Nanobody replacements at the interface with an Actinomadura nuclear transport factor 2 family protein

Target, an Actinomadura nuclear transport factor 2 family protein (possibly one domain): MTADNKSIVQRALAELLQTGSVDALEPLLSDDFLHHRPDSTSKTKAEWLAAVQSALTPLAGMQVEIEHLLADGDHVVMHSRRRLPDGGPETAVIDIWRIDGGLIAECWETIEPAAQAAANLTWWEPVR

Starting nanobody, numbered sequentially like the target: EVQLVESGGGLVQAGGSLRLSCVASGITFGNGLSAWYRQPPGNERDWVATIANKHESYADSVKGRFTVSRDNAKNTLYLQMNSLEPEDTATYYCWDNKENIWGQGTLVTVSS

Folding the sequences together gives this model.
């Protein structure tokens, strides 16, 4: 179960990047899928797929390296670094995926752009 | 020029083994995200295996029989296919996330 859960997540990433289309991703998500951001906002399956599809154009050519891939029970943690081509922006991403019945049921995603990492060390200071 | 070239396909009897190679030029596989796909005759291209850094994943239909690996000194991606079945008959493609590029494919035919 847990070993298969890592493969579900890696397949989802590869299919999304290979096709440039959420059509490959949609059947891997449960109908009641939720995607959570650190600001306590959440998106439904339809809202998240629309947001991902919109993002794929500006993210064309994004290169992904998986630093850590860990599984515990129904949850998979993917720690990745993502970079746009030709010396473009780079970010660290933590995705926590919850798998239910072989489908991706929930995600918690944190994104920290490399350009902002030093400033984020003083997160207690007001932005601006 | 960026190019991926697959080789190692051929005709093999059921239960046999083949090792496919994918040599990259113009890009470096490194620790990036690469994959093997296959397209059975008359069907769509199906995911087979992914390698990213040291993390491997496999489709259920090939798990335990196929192994993906990478030799960065040779800039080459491999697919070791064991215990081949007629259902494994397909054109096999390598893909790399850098440049979102495909090779030309190598045909594997598994006879019963």
């Amino acid at each position: 179960m847990t070993a298969d859960n890592k493969s579900i997540v890696q397949r989802a990433l590869a299919e999304l990047l290979q096709t440039g289309s959420v059509d490959a991703l949609e059947p891997l998500l449960s109908d009641d899928f939720l995607h959570h951001r650190p600001d306590s906002t959440s998106k439904t399956k339809a809202e998240w797929l629309a947001a991902v599809q919109s993002a794929l154009t500006p993210l064309a050519g994004m290169q992904v390296e998986i630093e850590h891939l860990l599984a515990d029970g129904d949850h998979v943690v993917m720690h990745s670094r993502r970079r746009l081509p030709d010396g473009g922006p780079e970010t660290a991403v933590i995705d926590i995926w919850r798998i239910d019945g072989g489908l991706i049921a929930e995600c918690w995603e944190t994104i920290e752009p490399a350009a902002q990492a030093a400033a984020n060390l003083t997160w207690w200071e007001p932005v601006r | 020029e960026v190019q991926l070239v697959e080789s190692g396909g051929g005709l093999v009897q059921a239960g046999g083994s083949l090792r496919l190679s994918c040599v990259a030029s113009g890009i470096t596989f490194g620790n990036g995200l690469s994959a093997w796909y296959r397209q059975p005759p008359g069907n769509e291209r199906d995911w087979v295996a992914t390698i990213a850094n040291k993390h491997e994943s496999y489709a259920d239909s090939v798990k335990g029989r196929f192994t993906v690996s990478r030799d960065n000194a040779k800039n080459t991606l491999y697919l070791q296919m064991n215990s081949l079945e007629p259902e494994d008959t397909a054109t096999y493609y390598c893909w790399d996330n850098k440049e979102n590029i495909w090779g030309q494919g190598t045909l594997v035919t598994v006879s019963s």

All structures and binding effects described here, however plausible, were computed rather than measured.

1. The first mutant combined G30S in CDR1 with A52N in CDR2. Gly30 had no lasting target contact, while Ala52 lay against target Ile66. The mutant was predicted to bind much more tightly than the starting nanobody and became the baseline. Asn52 hydrogen-bonded to the backbone of target Val64 and Ile66, whereas Ser30 only grazed target Gln63. An amide suits the exposed backbone of a strand, so Asn52 was the likelier contributor, although neither replacement was tested alone.

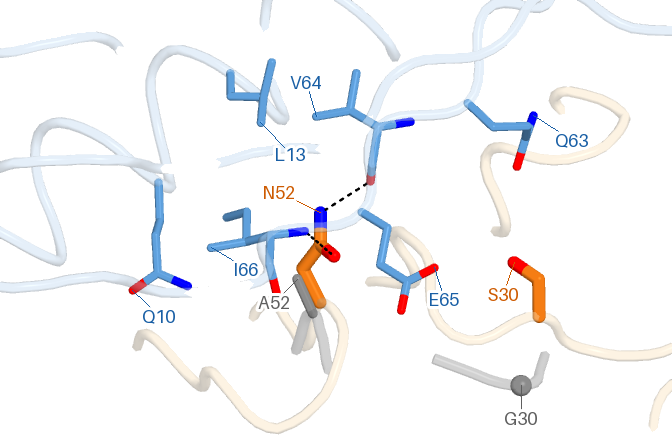
A52N and G30S near target Gln63, Val64, Glu65 and Ile66, with old side chains gray, new ones orange and target residues blue. The close-ups each come from a single predicted structure, whose polar contacts are dashed; the text counts only contacts that most of the models share.

2. L33Y in CDR1 was paired with W95K in CDR3. Leu33 had touched Ala14 and Leu17 of the target helix, and Trp95 had touched target Leu17 and Gln18. The pair was predicted to be highly damaging. No reliable pose emerged, but placing a hydroxyl and a charge near a nonpolar patch may have been costly.

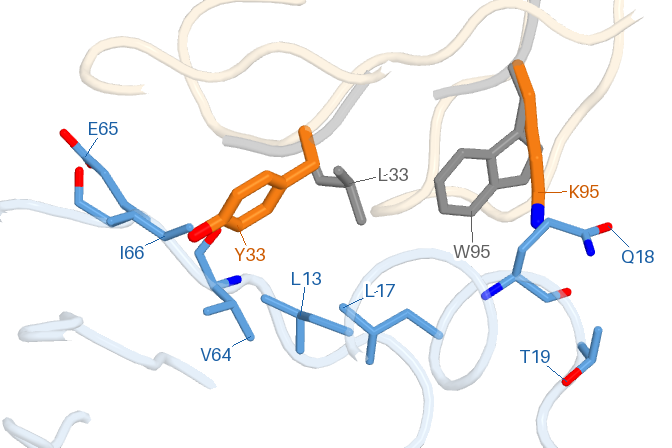
L33Y and W95K, laid onto the baseline pose, near target Leu13, Leu17, Gln18 and Val64.

3. N52L and N97S replaced two asparagines, Asn52 bonded to the target strand and Asn97 in CDR3 resting against target Leu17. Much weaker binding was predicted. The mutant could not be placed with confidence; one plausible cause was that a leucine side chain cannot form the hydrogen bonds of Asn52.

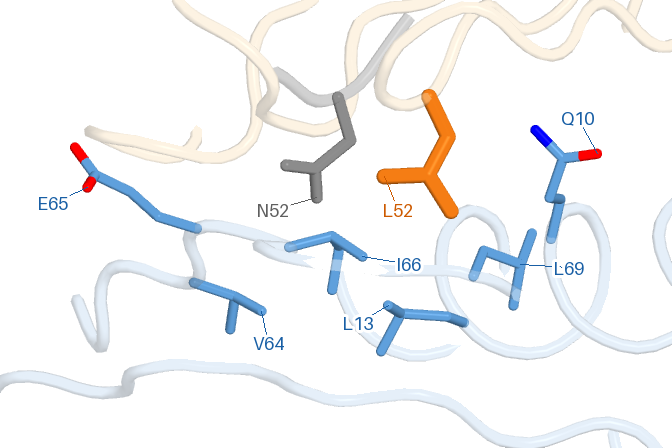
N52L near target Val64, Glu65 and Ile66.

4. L33F, N97F and K98Y introduced three aromatic rings. Leu33 had contacted target Ala14 and Leu17, Asn97 target Leu17, and Lys98 target Gln63, including through a backbone hydrogen bond. This mutant was predicted to bind far more weakly. Phe33 reached target Leu13, Ala14, Leu17, Val64 and Ile66, and Phe97 met target Leu17, Gln18 and Met62. However, Tyr98 lacked the hydrogen bond, and binder Trp95 left target Leu17. The rings may have crowded one another, but no single replacement could be blamed.

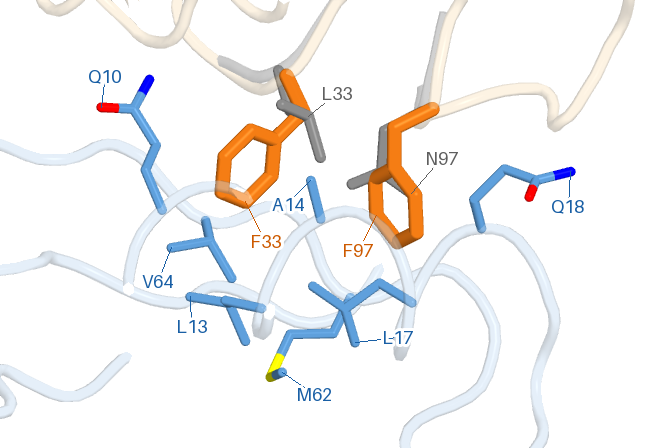
L33F and N97F near target Leu13, Ala14, Leu17, Gln18, Met62 and Val64.

5. N52S, N53G and E56T all fell in CDR2. Both asparagines had bonded to the target strand backbone and touched target Glu65, while Glu56 only skirted target Gln10. The combination was predicted to be severely damaging. Ser52 kept both backbone bonds, but Gly53 lost its bond to target Ile66, and binder His55 lost one to target Gln10. Thr56 remained marginal. The bonds from position 52 were apparently insufficient once the surrounding contacts thinned.

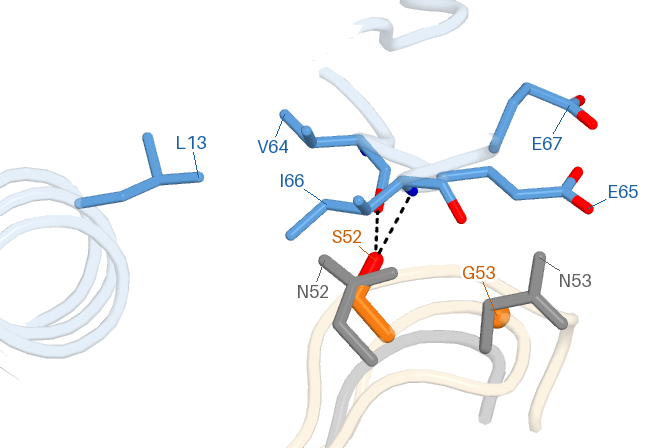
N52S and N53G beside target Val64, Glu65 and Ile66.

6. N52V alone replaced the amide bonded to target Val64 and Ile66. The mutant was predicted to bind much more weakly, and its pose was uncertain. This isolated the importance of position 52, probably because a branched nonpolar side chain leaves the strand's backbone groups without partners.

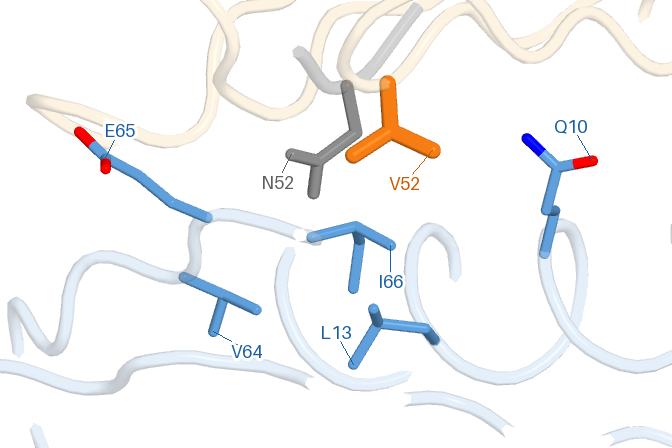
N52V near target Val64, Glu65 and Ile66.

7. G32L added a side chain in CDR1, where Gly32 had only brushed target Val64. The replacement was predicted to be damaging. Leu32 lay along target Gln63, Val64 and Glu65, but binder Leu33 and Asn97 both lost contact with target Leu17. The added bulk may have eased the neighboring residues away from the helix.

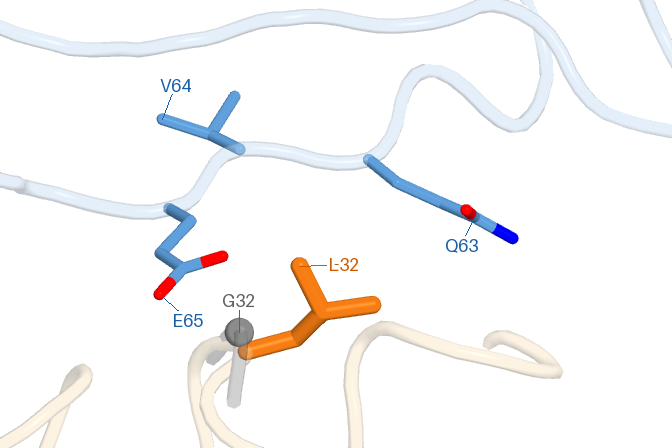
G32L beside target Gln63, Val64 and Glu65.

8. L33V was combined with T50I and S57A in CDR2. Leu33 had touched target Ala14 and Leu17, Thr50 had hardly reached target Ala14, and Ser57 had rested against target Ser7 and Gln10. Tighter binding was predicted, and this mutant became the baseline. Ile50 contacted target Arg11 and Ala14, Val33 retained only Ala14, and Ala57 kept the serine's partners. A backbone bond to target Gln10 passed from binder His55 to Glu56, and binder Asn100 bonded to the backbone of target Gln18. Better nonpolar coverage of the helix by Ile50 was a plausible explanation, though untested in isolation.

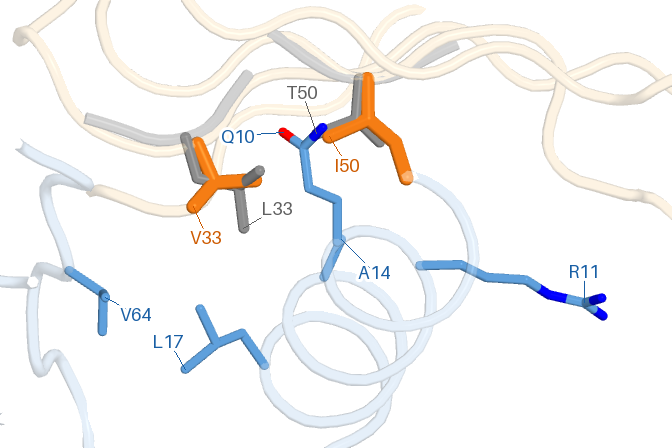
L33V and T50I facing target Arg11, Ala14 and Leu17.

9. G32L was tested on the new baseline, in which Gly32 still lay at the fringe of target Val64. The mutant was predicted to bind more weakly. Leu32 again met target Gln63, Val64 and Glu65, while binder Val33 lost target Ala14. In both backgrounds, therefore, leucine seemed to gain strand contact at the expense of the helix.

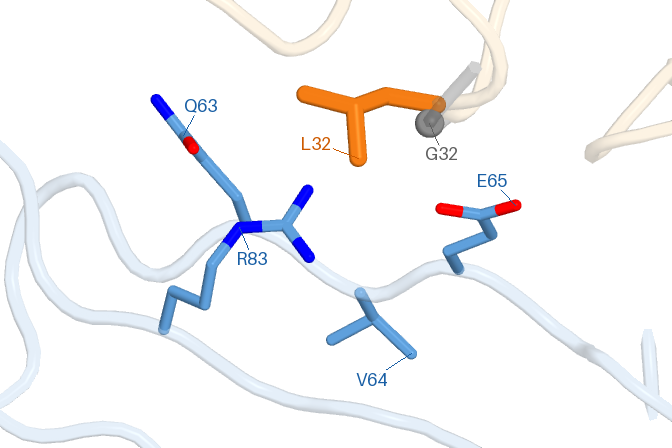
G32L near target Gln63, Val64, Glu65 and Arg83.

10. N100M replaced a CDR3 side chain that had hydrogen-bonded to the backbone of target Gln18. It was predicted to be damaging. Met100 touched target Gly61 instead, a contact that presumably did not repay the loss of a polar anchor at the end of the helix.

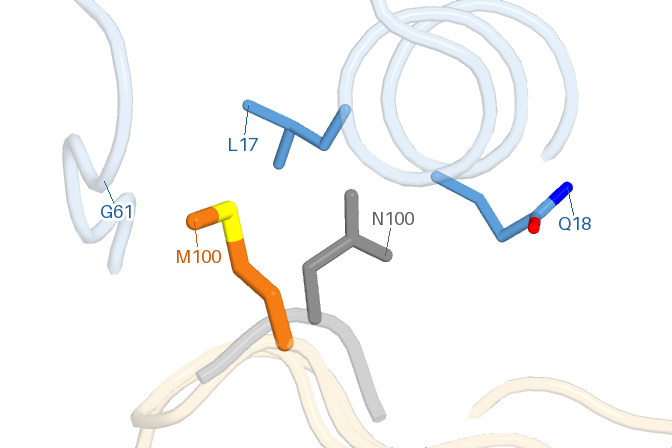
N100M near target Leu17, Gln18 and Gly61.

11. I50T, N52A and A57S restored three starting residues. Ile50 had contacted target Arg11 and Ala14, Asn52 the target strand backbone, and Ala57 target Ser7 and Gln10. Binding was predicted to be far weaker. Ser57 kept the same partners, but Thr50 lost target Arg11, and Ala52 touched target Ile66 without hydrogen bonding. Those two losses probably mattered most.

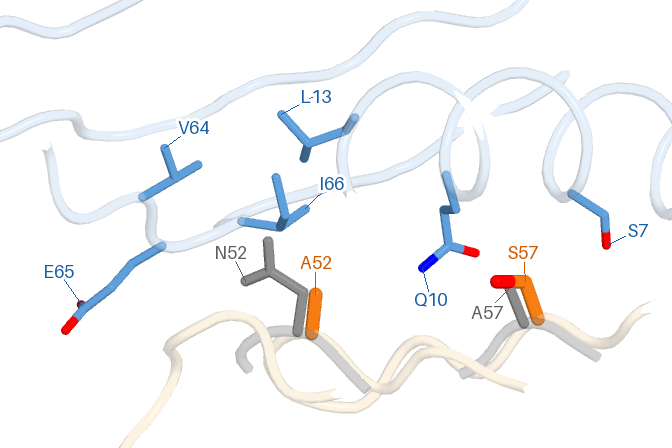
N52A and A57S near target Ser7, Gln10, Val64 and Ile66.

12. G32T, I50L and E56Q were introduced together. Gly32 had grazed target Val64, Ile50 had touched target Arg11 and Ala14, and the Glu56 backbone had bonded to target Gln10. The set was predicted to be tolerated, with essentially no change, and was not carried forward. Thr32 met target Gln63, Leu50 shifted to target Gln10, and Gln56 kept the backbone bond. Binder Tyr37 gained a bond to target Gln18 while Val33 and Trp95 lost helix contacts, so gains and losses may have cancelled.

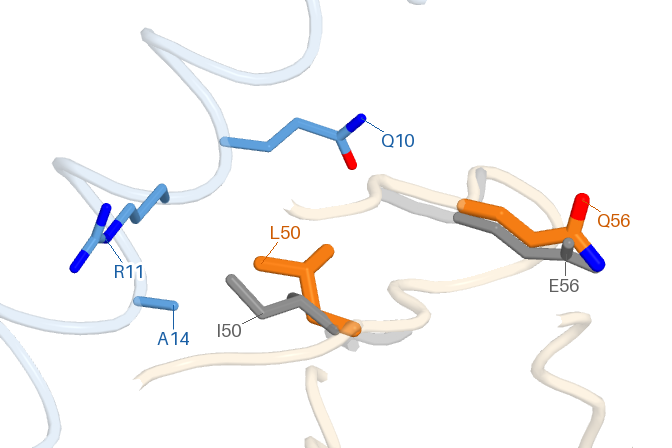
I50L and E56Q near target Gln10, Arg11 and Ala14.

13. V33F enlarged a residue whose only partner had been target Ala14. The replacement was predicted to be advantageous and entered the baseline. Phe33 spanned Leu13, Ala14 and Leu17 on the target helix and Val64 and Ile66 on the strand, and binder Tyr37 bonded to target Gln18. The ring appeared to fill the hydrophobic groove between helix and strand. The result for mutant 4 therefore probably reflected its other replacements or its different background.

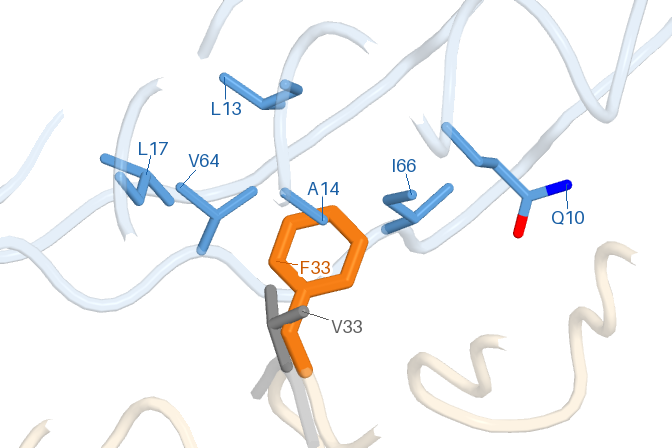
V33F among target Leu13, Ala14, Leu17, Val64 and Ile66.

14. F33P, N52D and E56Y altered the ring in the groove, the amide on the target strand and the residue whose backbone bonded to target Gln10. The mutant was predicted to bind much more weakly. Pro33 scarcely reached target Leu17 and Val64, Asp52 bonded only to target Ile66, and Tyr56 lost the Gln10 bond. Proline probably left the groove underfilled, while aspartate, unlike asparagine, cannot donate a side-chain hydrogen bond to a backbone carbonyl.

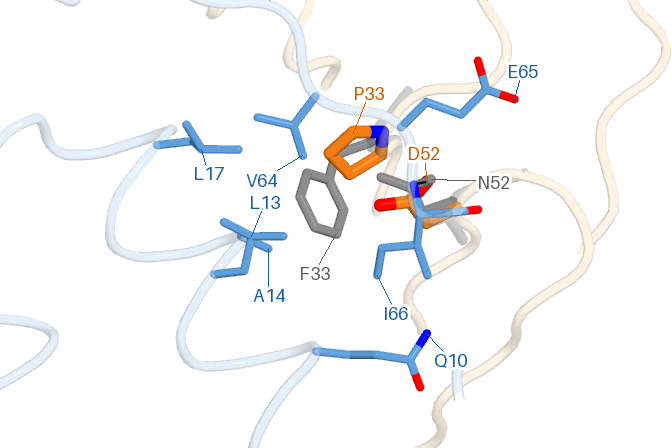
F33P and N52D near target Leu13, Ala14, Leu17, Val64 and Ile66.

15. N97P replaced a residue that had touched target Leu17 and bonded to the backbone of target Met62. It was predicted to be highly damaging. The pose shifted, leaving Pro97 without a stable contact and breaking the links from binder Tyr37 to target Gln18 and binder Asp46 to target Arg11. Proline removed the amide and may also have distorted CDR3.

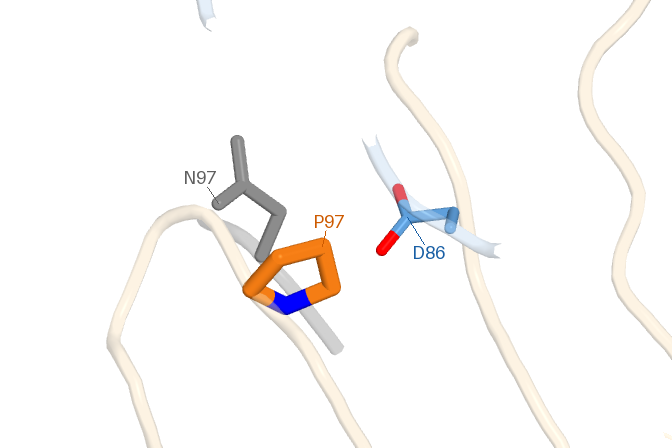
N97P, with the baseline nanobody laid onto the new pose, near target Asp86.

16. E56Y was tested alone, at the position whose backbone had bonded to target Gln10. It was predicted to be tolerated, with about the same binding, and the baseline stayed unchanged. Tyr56 kept the bond, as suited a contact that required no particular side chain. This pointed to F33P or N52D as the main liability in mutant 14.

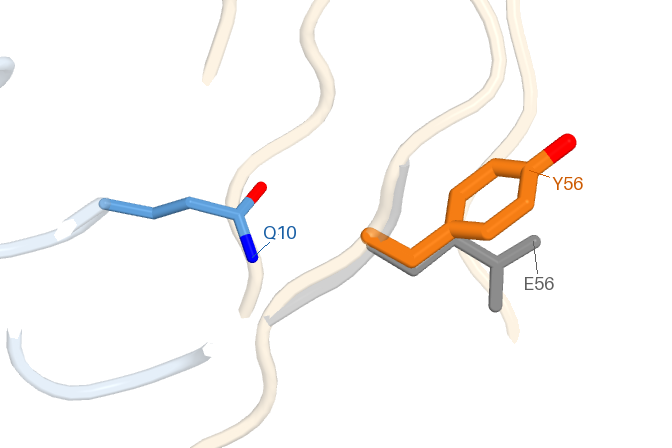
E56Y beside target Gln10.

17. F33M and N100T changed the ring that spanned the groove and the amide bonded to target Gln18. Weaker binding was predicted. Met33 touched only target Leu13 and Ala14, Thr100 made no persistent contact, and binder Tyr37 lost its bond to target Gln18. Either the poorer filling of the groove or the weakened hold on the helix end could have been responsible.

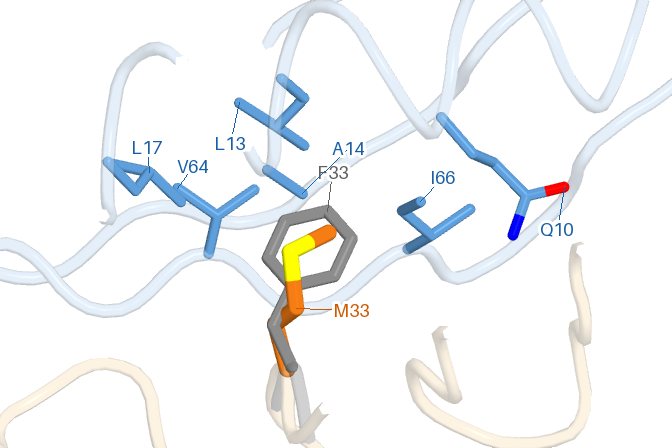
F33M near target Leu13, Ala14, Leu17, Val64 and Ile66.

Mutant 13 was the best overall, with a confidently modelled interface and much tighter predicted binding than the starting nanobody. It differed from the start by G30S, L33F, T50I, A52N and S57A.

Final nanobody: EVQLVESGGGLVQAGGSLRLSCVASGITFSNGFSAWYRQPPGNERDWVAIINNKHEAYADSVKGRFTVSRDNAKNTLYLQMNSLEPEDTATYYCWDNKENIWGQGTLVTVSS

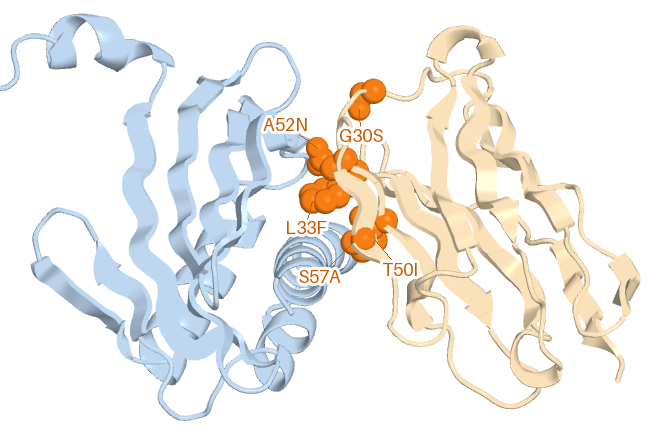
The final complex, with the target pale blue, the nanobody pale orange and side chains that differ from the start as orange spheres.

The predictions favored a binder that filled the target's hydrophobic groove and hydrogen-bonded to the backbone beside it. Phenylalanine at binder position 33 bridged helix and strand, and a nonpolar residue such as Ile50 covered the helix. Asn52 and Asn53 engaged the target strand, while Asn97 and Asn100 held the backbone of target Met62 and Gln18. Untested framework residues completed the modelled interface: Tyr37 bonded to target Glu15 and Gln18, Trp47 and Asp46 met target Arg11, and Lys63 paired with target Asp4. Binder position 56, which contributed through its backbone, was permissive.

The predictions disfavored valine at binder position 52, leucine at 32, proline at 97 and methionine at 100. Added contact area offered little when it came at the cost of backbone hydrogen bonds or the hold on the target helix.